User: The target is a bacterial DUF3850 domain-containing protein.

Target sequence: MIHQLKVLPDYYQAVIDRRKTFEIRKNDRDFQVGDLVILKEFDGAEFTKRNAKAQITYICDYAQSEDYVVFSIKLIEIGSGRECQNVLT

Starting minibinder: QSYEATQKARKAFIVYAEKLLKQYQAERKAAKKGSEEDEELKDAIGYLEALLAFLKNFPGASAEAIKDTALSSMPDFLKRKGLAEVVYALFGQ

The two are predicted to dock like this:
Amino acid sequence: MIHQLKVLPDYYQAVIDRRKTFEIRKNDRDFQVGDLVILKEFDGAEFTKRNAKAQITYICDYAQSEDYVVFSIKLIEIGSGRECQNVLT
Amino acid sequence: QSYEATQKARKAFIVYAEKLLKQYQAERKAAKKGSEEDEELKDAIGYLEALLAFLKNFPGASAEAIKDTALSSMPDFLKRKGLAEVVYALFGQ
Repeated sequence: MIHQLKVLPDYYQAVIDRRKTFEIRKNDRDFQVGDLVILKEFDGAEFTKRNAKAQITYICDYAQSEDYVVFSIKLIEIGSGRECQNVLT
Repeated sequence: QSYEATQKARKAFIVYAEKLLKQYQAERKAAKKGSEEDEELKDAIGYLEALLAFLKNFPGASAEAIKDTALSSMPDFLKRKGLAEVVYALFGQ
């Protein structure tokens, strides 16, 4: 499954710097381990053309909320306006 | 922030978040089902449950990771209640 997620610039930067590897997100999609997420930088008004591809590596099963999910991601590719470049893990 | 300071802050934040969770669960029982208050409390409760799961299951997370993870998806209701300021005070340097 591929999910597209908006990310504000400061948090997008933290992800591509590998400083932010955890996500708390509304459980409005069927997130599963192995799913791909496309992190699209969005400045509050428009997409900035920066995208990154990551894979969900772990979903916190214990004490999960019905309304929110906690998962970790591993960065795969960093892109700009088109296909992402591959990123070694 | 040192590892030791981060662990102290994380444990304090867990205690604080558990207190908020208990408070909002009680308030929700008194709220009219389907009201704006009911919906905001439901959302806050769900977020706090997820936040607690994160804090308890990833004890090695850095202060910066905790700050950014908590802030990036924080509901507006909780921001209005001052939770973002608590996060900055505990993990923002």

All structures and effects on binding here are computed, not measured. In round 1, what does D43N+E64R do to the binder?

Advisor: Binder D43 lies against target Y68 and hydrogen-bonds to it, while binder E64 forms a salt bridge with target R19. The pair is expected to reduce affinity. No reliable pose emerges, but placing arginine opposite arginine probably turns attraction into repulsion. Neither mutation can be blamed alone.

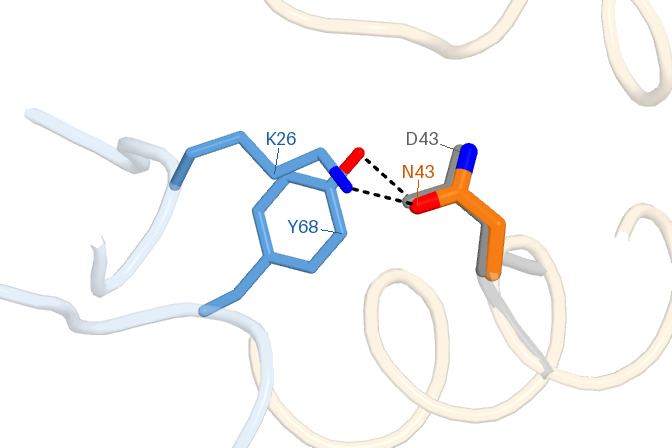
D43N beside target K26 and Y68, with the old side chain gray, the new one orange and target residues blue. Throughout, dashed lines are the polar contacts of just the one model drawn; the text counts only contacts that most of the models share.

User: What about A50L in round 2?

Advisor: A50, in the binder's second helix, rests on target Y68. Leucine makes a far poorer predicted binder. Its binding geometry is uncertain, though the larger side chain may not fit where the helix meets the target.

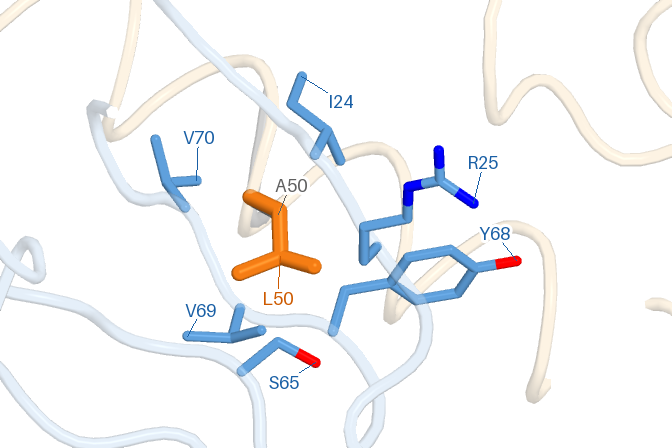
A50L laid onto the parent's pose, with target I24, R25, S65, Y68, V69 and V70.

User: And G46R in round 3?

Advisor: The backbone of binder G46 hydrogen-bonds to target S65. Arginine is expected to hurt badly. The complex cannot be modelled with confidence; plausibly, glycine allows a close approach that a long side chain blocks.

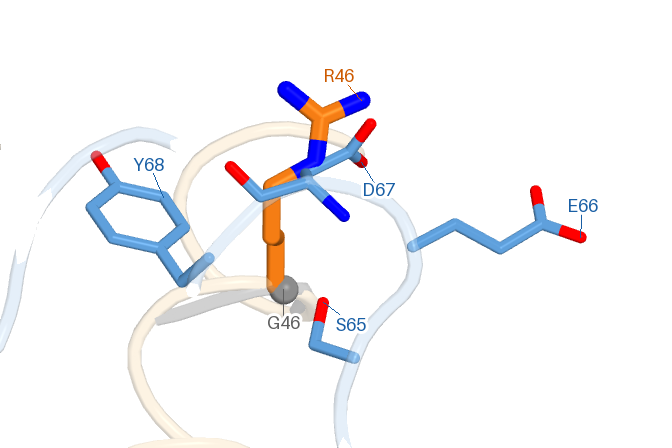
G46R overlaid on the parent's pose, with target S65, E66, D67 and Y68.

User: Round 4 is F54V+A65Y. How does it fare?

Advisor: Binder F54 sits against target F22 and V70, and binder A65 just grazes target R19. Together the mutations are expected to reduce affinity sharply. There is no dependable pose to inspect. Valine may leave a hydrophobic patch underfilled, tyrosine may crowd its neighbours, or both.

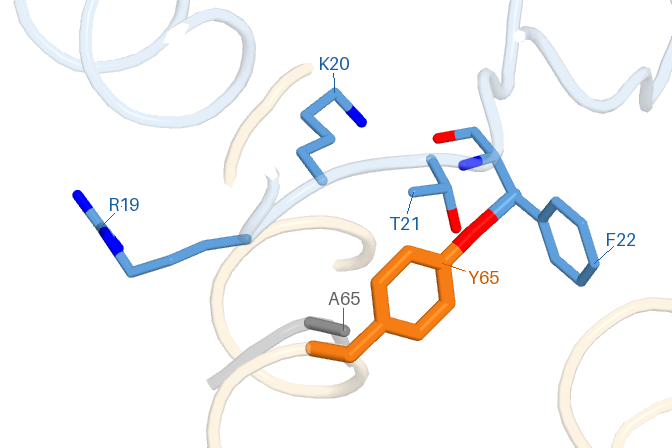
A65Y with target R19, K20, T21 and F22.

User: What does D43V do in round 5?

Advisor: It replaces the binder aspartate that touches and hydrogen-bonds to target Y68. The result is a much poorer predicted binder, with no trustworthy placement on the target. Valine's side chain cannot accept a hydrogen bond and suits helices poorly, either of which could contribute.

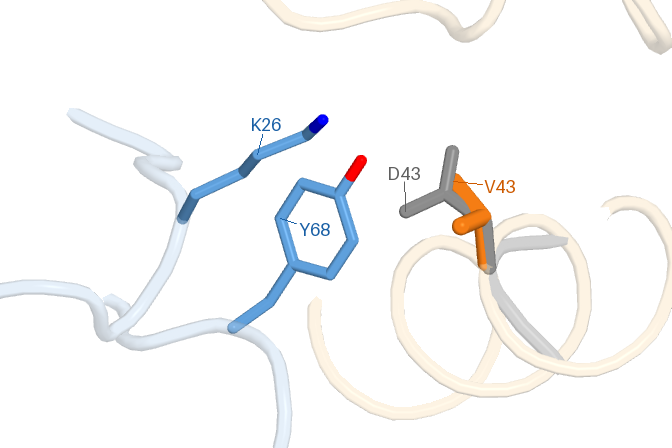
D43V set onto the parent's pose, with target K26 and Y68.

User: And A61Q in round 6?

Advisor: A61, in a binder loop, contacts target F22. Glutamine is expected to enhance affinity greatly, and this variant replaces the starting design as the parent. Q61 still meets F22, while binder L51 and F54 gain contact with target I24 and binder A50 loses target Y68. The benefit may come from the binder settling differently on the hydrophobic strand that carries F22 and I24.

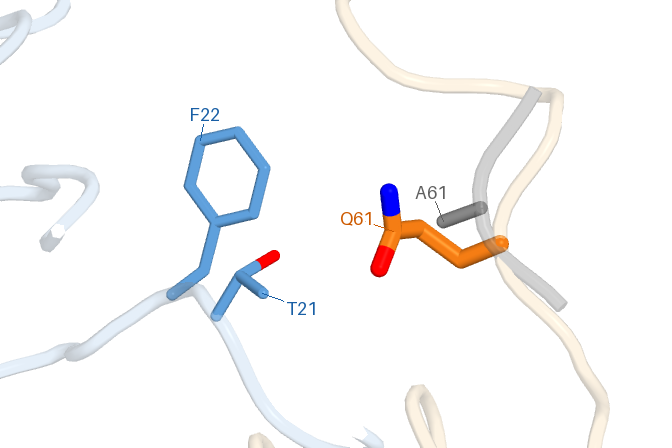
A61Q with target T21 and F22.

User: What happens with G46N in round 7?

Advisor: In this parent, binder G46 only brushes target S65, D67 and Y68. Asparagine is expected to hurt severely. It makes a backbone hydrogen bond to S65, hydrogen-bonds to D67 and presses against D67 and Y68, and binder A50 regains target Y68. These added contacts do not explain the loss, but alongside G46R they suggest a spot too tight for a side chain to sit comfortably.

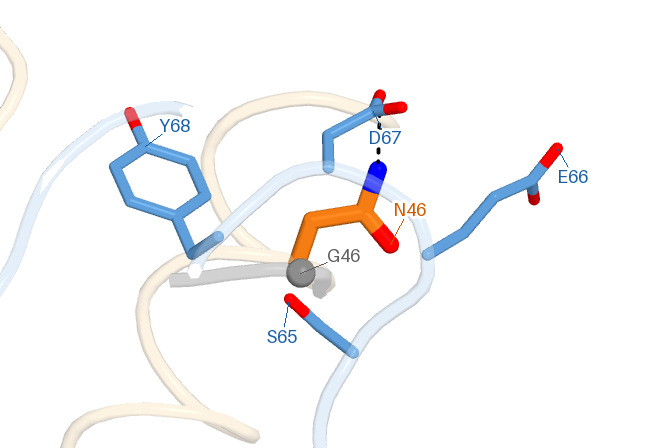
G46N with target S65, E66, D67 and Y68.

User: How about D68H in round 8?

Advisor: D68, in the binder's third helix, lies against target Y11 and K20. Histidine gives a poorer predicted binder. It keeps both contacts, and binder A50 again meets target Y68. The likely cost is the loss of negative charge near target R19 and K20.

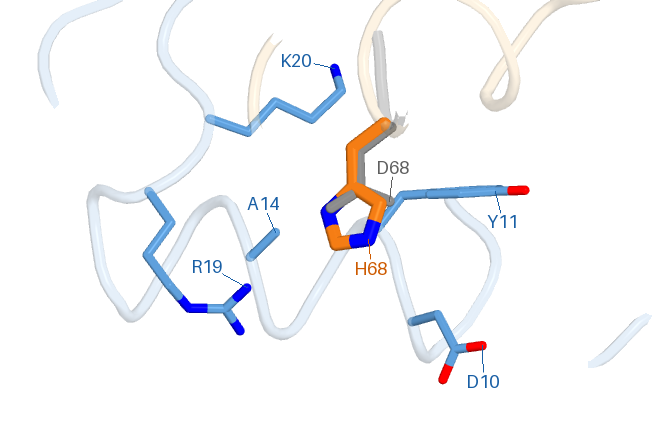
D68H with target D10, Y11, A14, R19 and K20.

User: Round 9 is Q61K. What follows?

Advisor: Binder Q61 leans on target F22. Lysine is expected to reduce affinity. It retains F22 and adds a hydrogen bond to target T21, while binder A50 regains target Y68 and binder F54 loses target I24. That lost packing, or a positive charge near target R19 and K20, may outweigh the new bond.

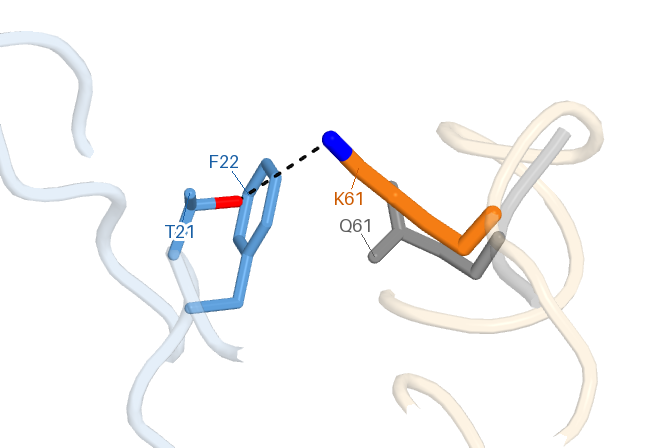
Q61K with target T21 and F22.

User: What about E49H+S73E in round 10?

Advisor: Binder E49 scarcely reaches target S65, and binder S73 hydrogen-bonds to the backbone of target I24. The pair is expected to help, and both mutations join the parent. H49 rests on target Q64 and S65, while E73 trades the backbone bond for packing and a salt bridge with target R25. Binder N57 loses contact with target Y62. The charge pairing and the histidine's packing are both plausible causes, and their contributions cannot be separated.

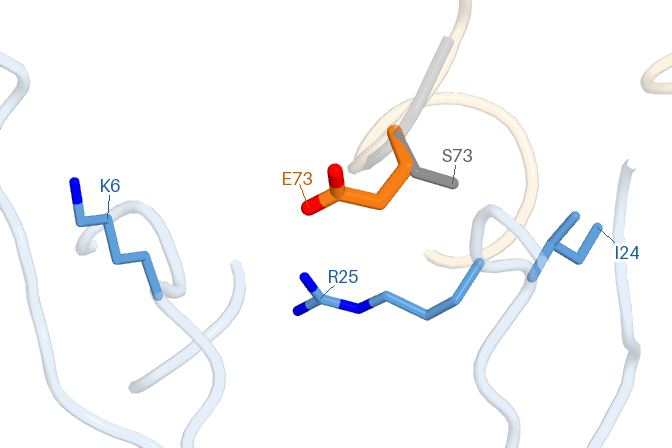
S73E with target K6, I24 and R25.

User: And G46S+S72G in round 11?

Advisor: Binder G46 skims target S65, D67 and Y68, and binder S72 sits on target Y11. This is a far poorer predicted binder. S46 makes a backbone hydrogen bond to S65 and presses on D67 and Y68, while G72 nearly loses Y11. Binder N57 regains target Y62, but binder D43 now lies near target D67, a like charge. Crowding, repulsion or a helix loosened by glycine could each play a part.

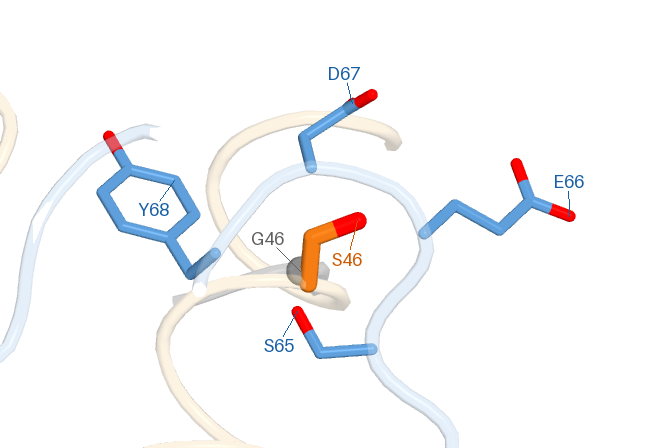
G46S with target S65, E66, D67 and Y68.

User: What does S72Y do in round 12?

Advisor: It puts a large ring in place of the small binder serine that contacts target Y11. That is expected to reduce affinity greatly. The tyrosine touches target V7 and Y11 and hydrogen-bonds to target R25 and the backbone of target K6. The contacts alone do not account for the result; perhaps the bulk strains the fit.

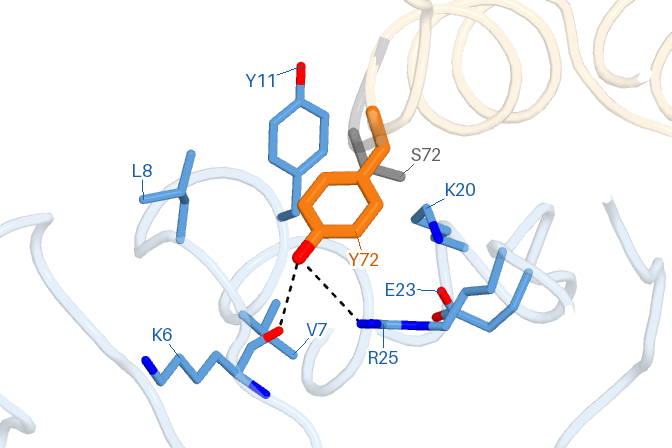
S72Y with target K6, V7, L8, Y11, K20, E23 and R25.

User: How does F58V fare in round 13?

Advisor: F58, in a binder loop, spans target F22, Y58 and C60. Valine is expected to leave affinity about the same, so the parent stays. V58 reaches only F22, and binder Q61 loses its own contact with that ring. The wider reach of phenylalanine appears dispensable here.

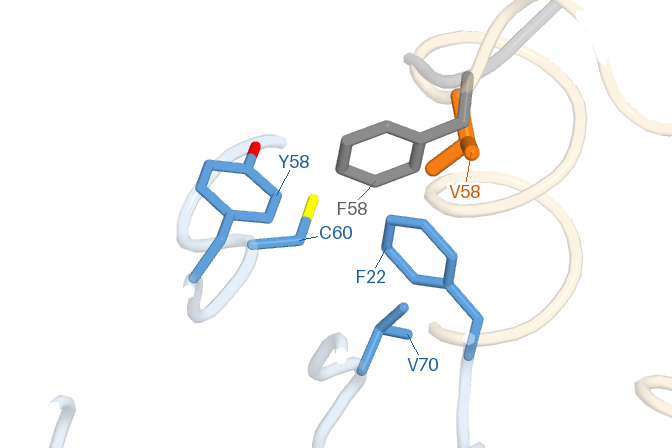
F58V with target F22, Y58, C60 and V70.

User: And Q23E in round 14?

Advisor: Q23, in the binder's first helix, has no lasting contact with the target. The mutation is expected neither to help nor to hurt, and is not kept. Glutamate makes no steady contact either, so its charge is probably too distant to matter.

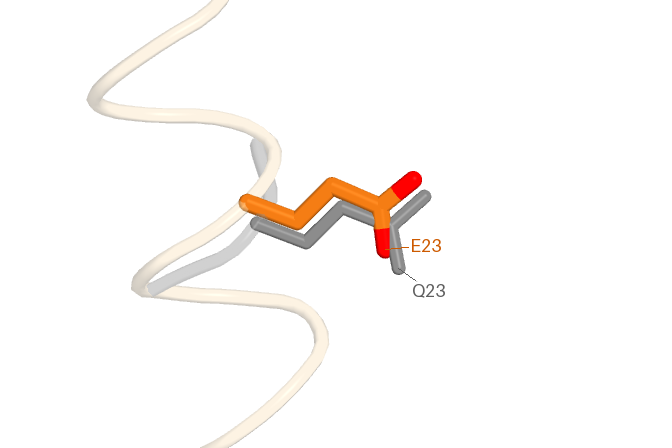
Q23E, with no target residue near enough to draw.

User: What about K79E in round 15?

Advisor: K79, in the binder's fourth helix, has no consistent partner on the target. The variant is a comparable predicted binder, and the parent is unchanged. Glutamate also finds no partner, which likely explains why even a charge reversal is tolerated.

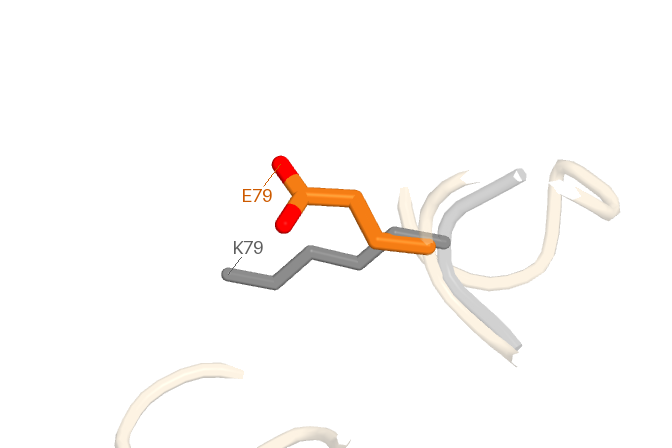
K79E, with no target residue within drawing range.

User: Round 16 is L71Y. What is its effect?

Advisor: Binder L71 nestles against target Y11. Tyrosine is expected to hurt a great deal. It touches the same residue, so the contacts offer no explanation, though a rigid ring with a polar tip may fit less well than leucine.

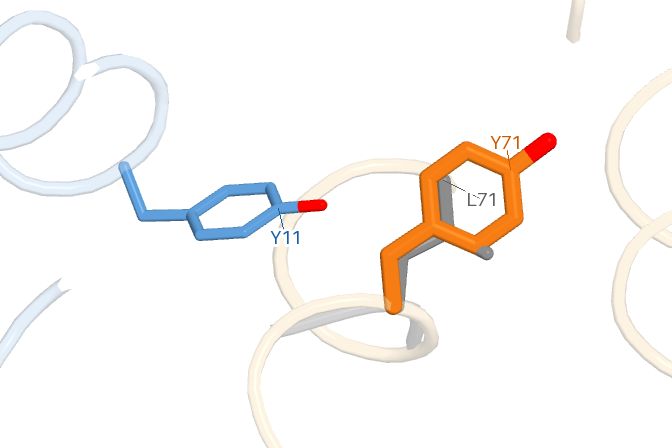
L71Y with target Y11.

User: And A65N in round 17?

Advisor: A65, in the binder's third helix, makes only glancing contact with target R19. Asparagine is expected to enhance affinity and is carried forward. N65 lies against target K20 and hydrogen-bonds to both the backbone and side chain of target T21, although binder F54 loses target I24. A compact amide that can both donate and accept hydrogen bonds probably suits this polar loop.

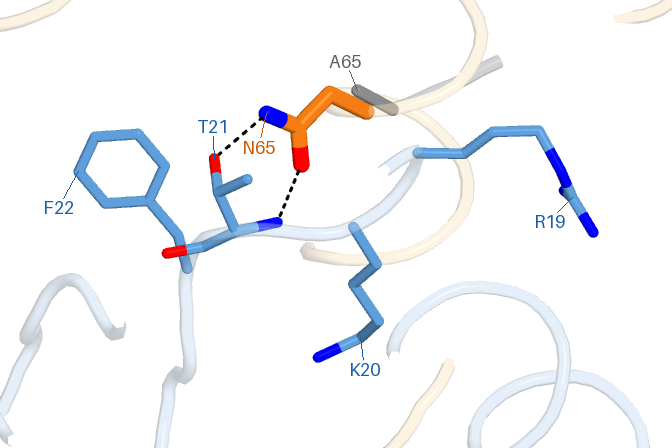
A65N with target R19, K20, T21 and F22.

User: Which design comes out best overall?

Advisor: The one carrying E49H+A61Q+A65N+S73E. It is a far better predicted binder than the start, and its interface is modelled with confidence.

Final sequence: QSYEATQKARKAFIVYAEKLLKQYQAERKAAKKGSEEDEELKDAIGYLHALLAFLKNFPGQSAENIKDTALSEMPDFLKRKGLAEVVYALFGQ

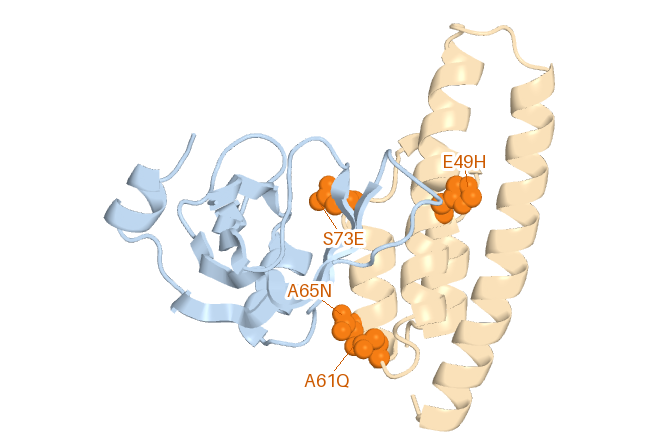
The whole final complex, with the target pale blue, the binder pale orange and side chains that differ from the start as orange spheres.

User: What does this target want from a binder?

Advisor: The predictions favor a hydrophobic center with matched polar groups around it. Binder Y47, L51, F54 and T69 together cover target F22, I24 and V70. Beside them, glutamine is favored over alanine or lysine at binder position 61, and asparagine at 65 supplies hydrogen bonds to target T21.

Around the rim, the modelled charges are complementary: binder K42 pairs with target D67, binder D68 with target R19, and binder E73 with target R25. Binder D43 hydrogen-bonds to target Y68, and binder H49 covers target Q64 and S65, though H49 and E73 are supported only as a pair.

The predictions also favor keeping the binder small where it seems to approach closely, with glycine at 46, alanine at 50 and serine at 72, and keeping leucine rather than tyrosine at 71. Binder positions 23, 58 and 79 tolerate the mutations tried. Avoid removing the acids at binder positions 43 and 68, adding positive charge near target R19 and K20, or forcing bulk into the tight spots, where even new hydrogen bonds can come with lower predicted affinity.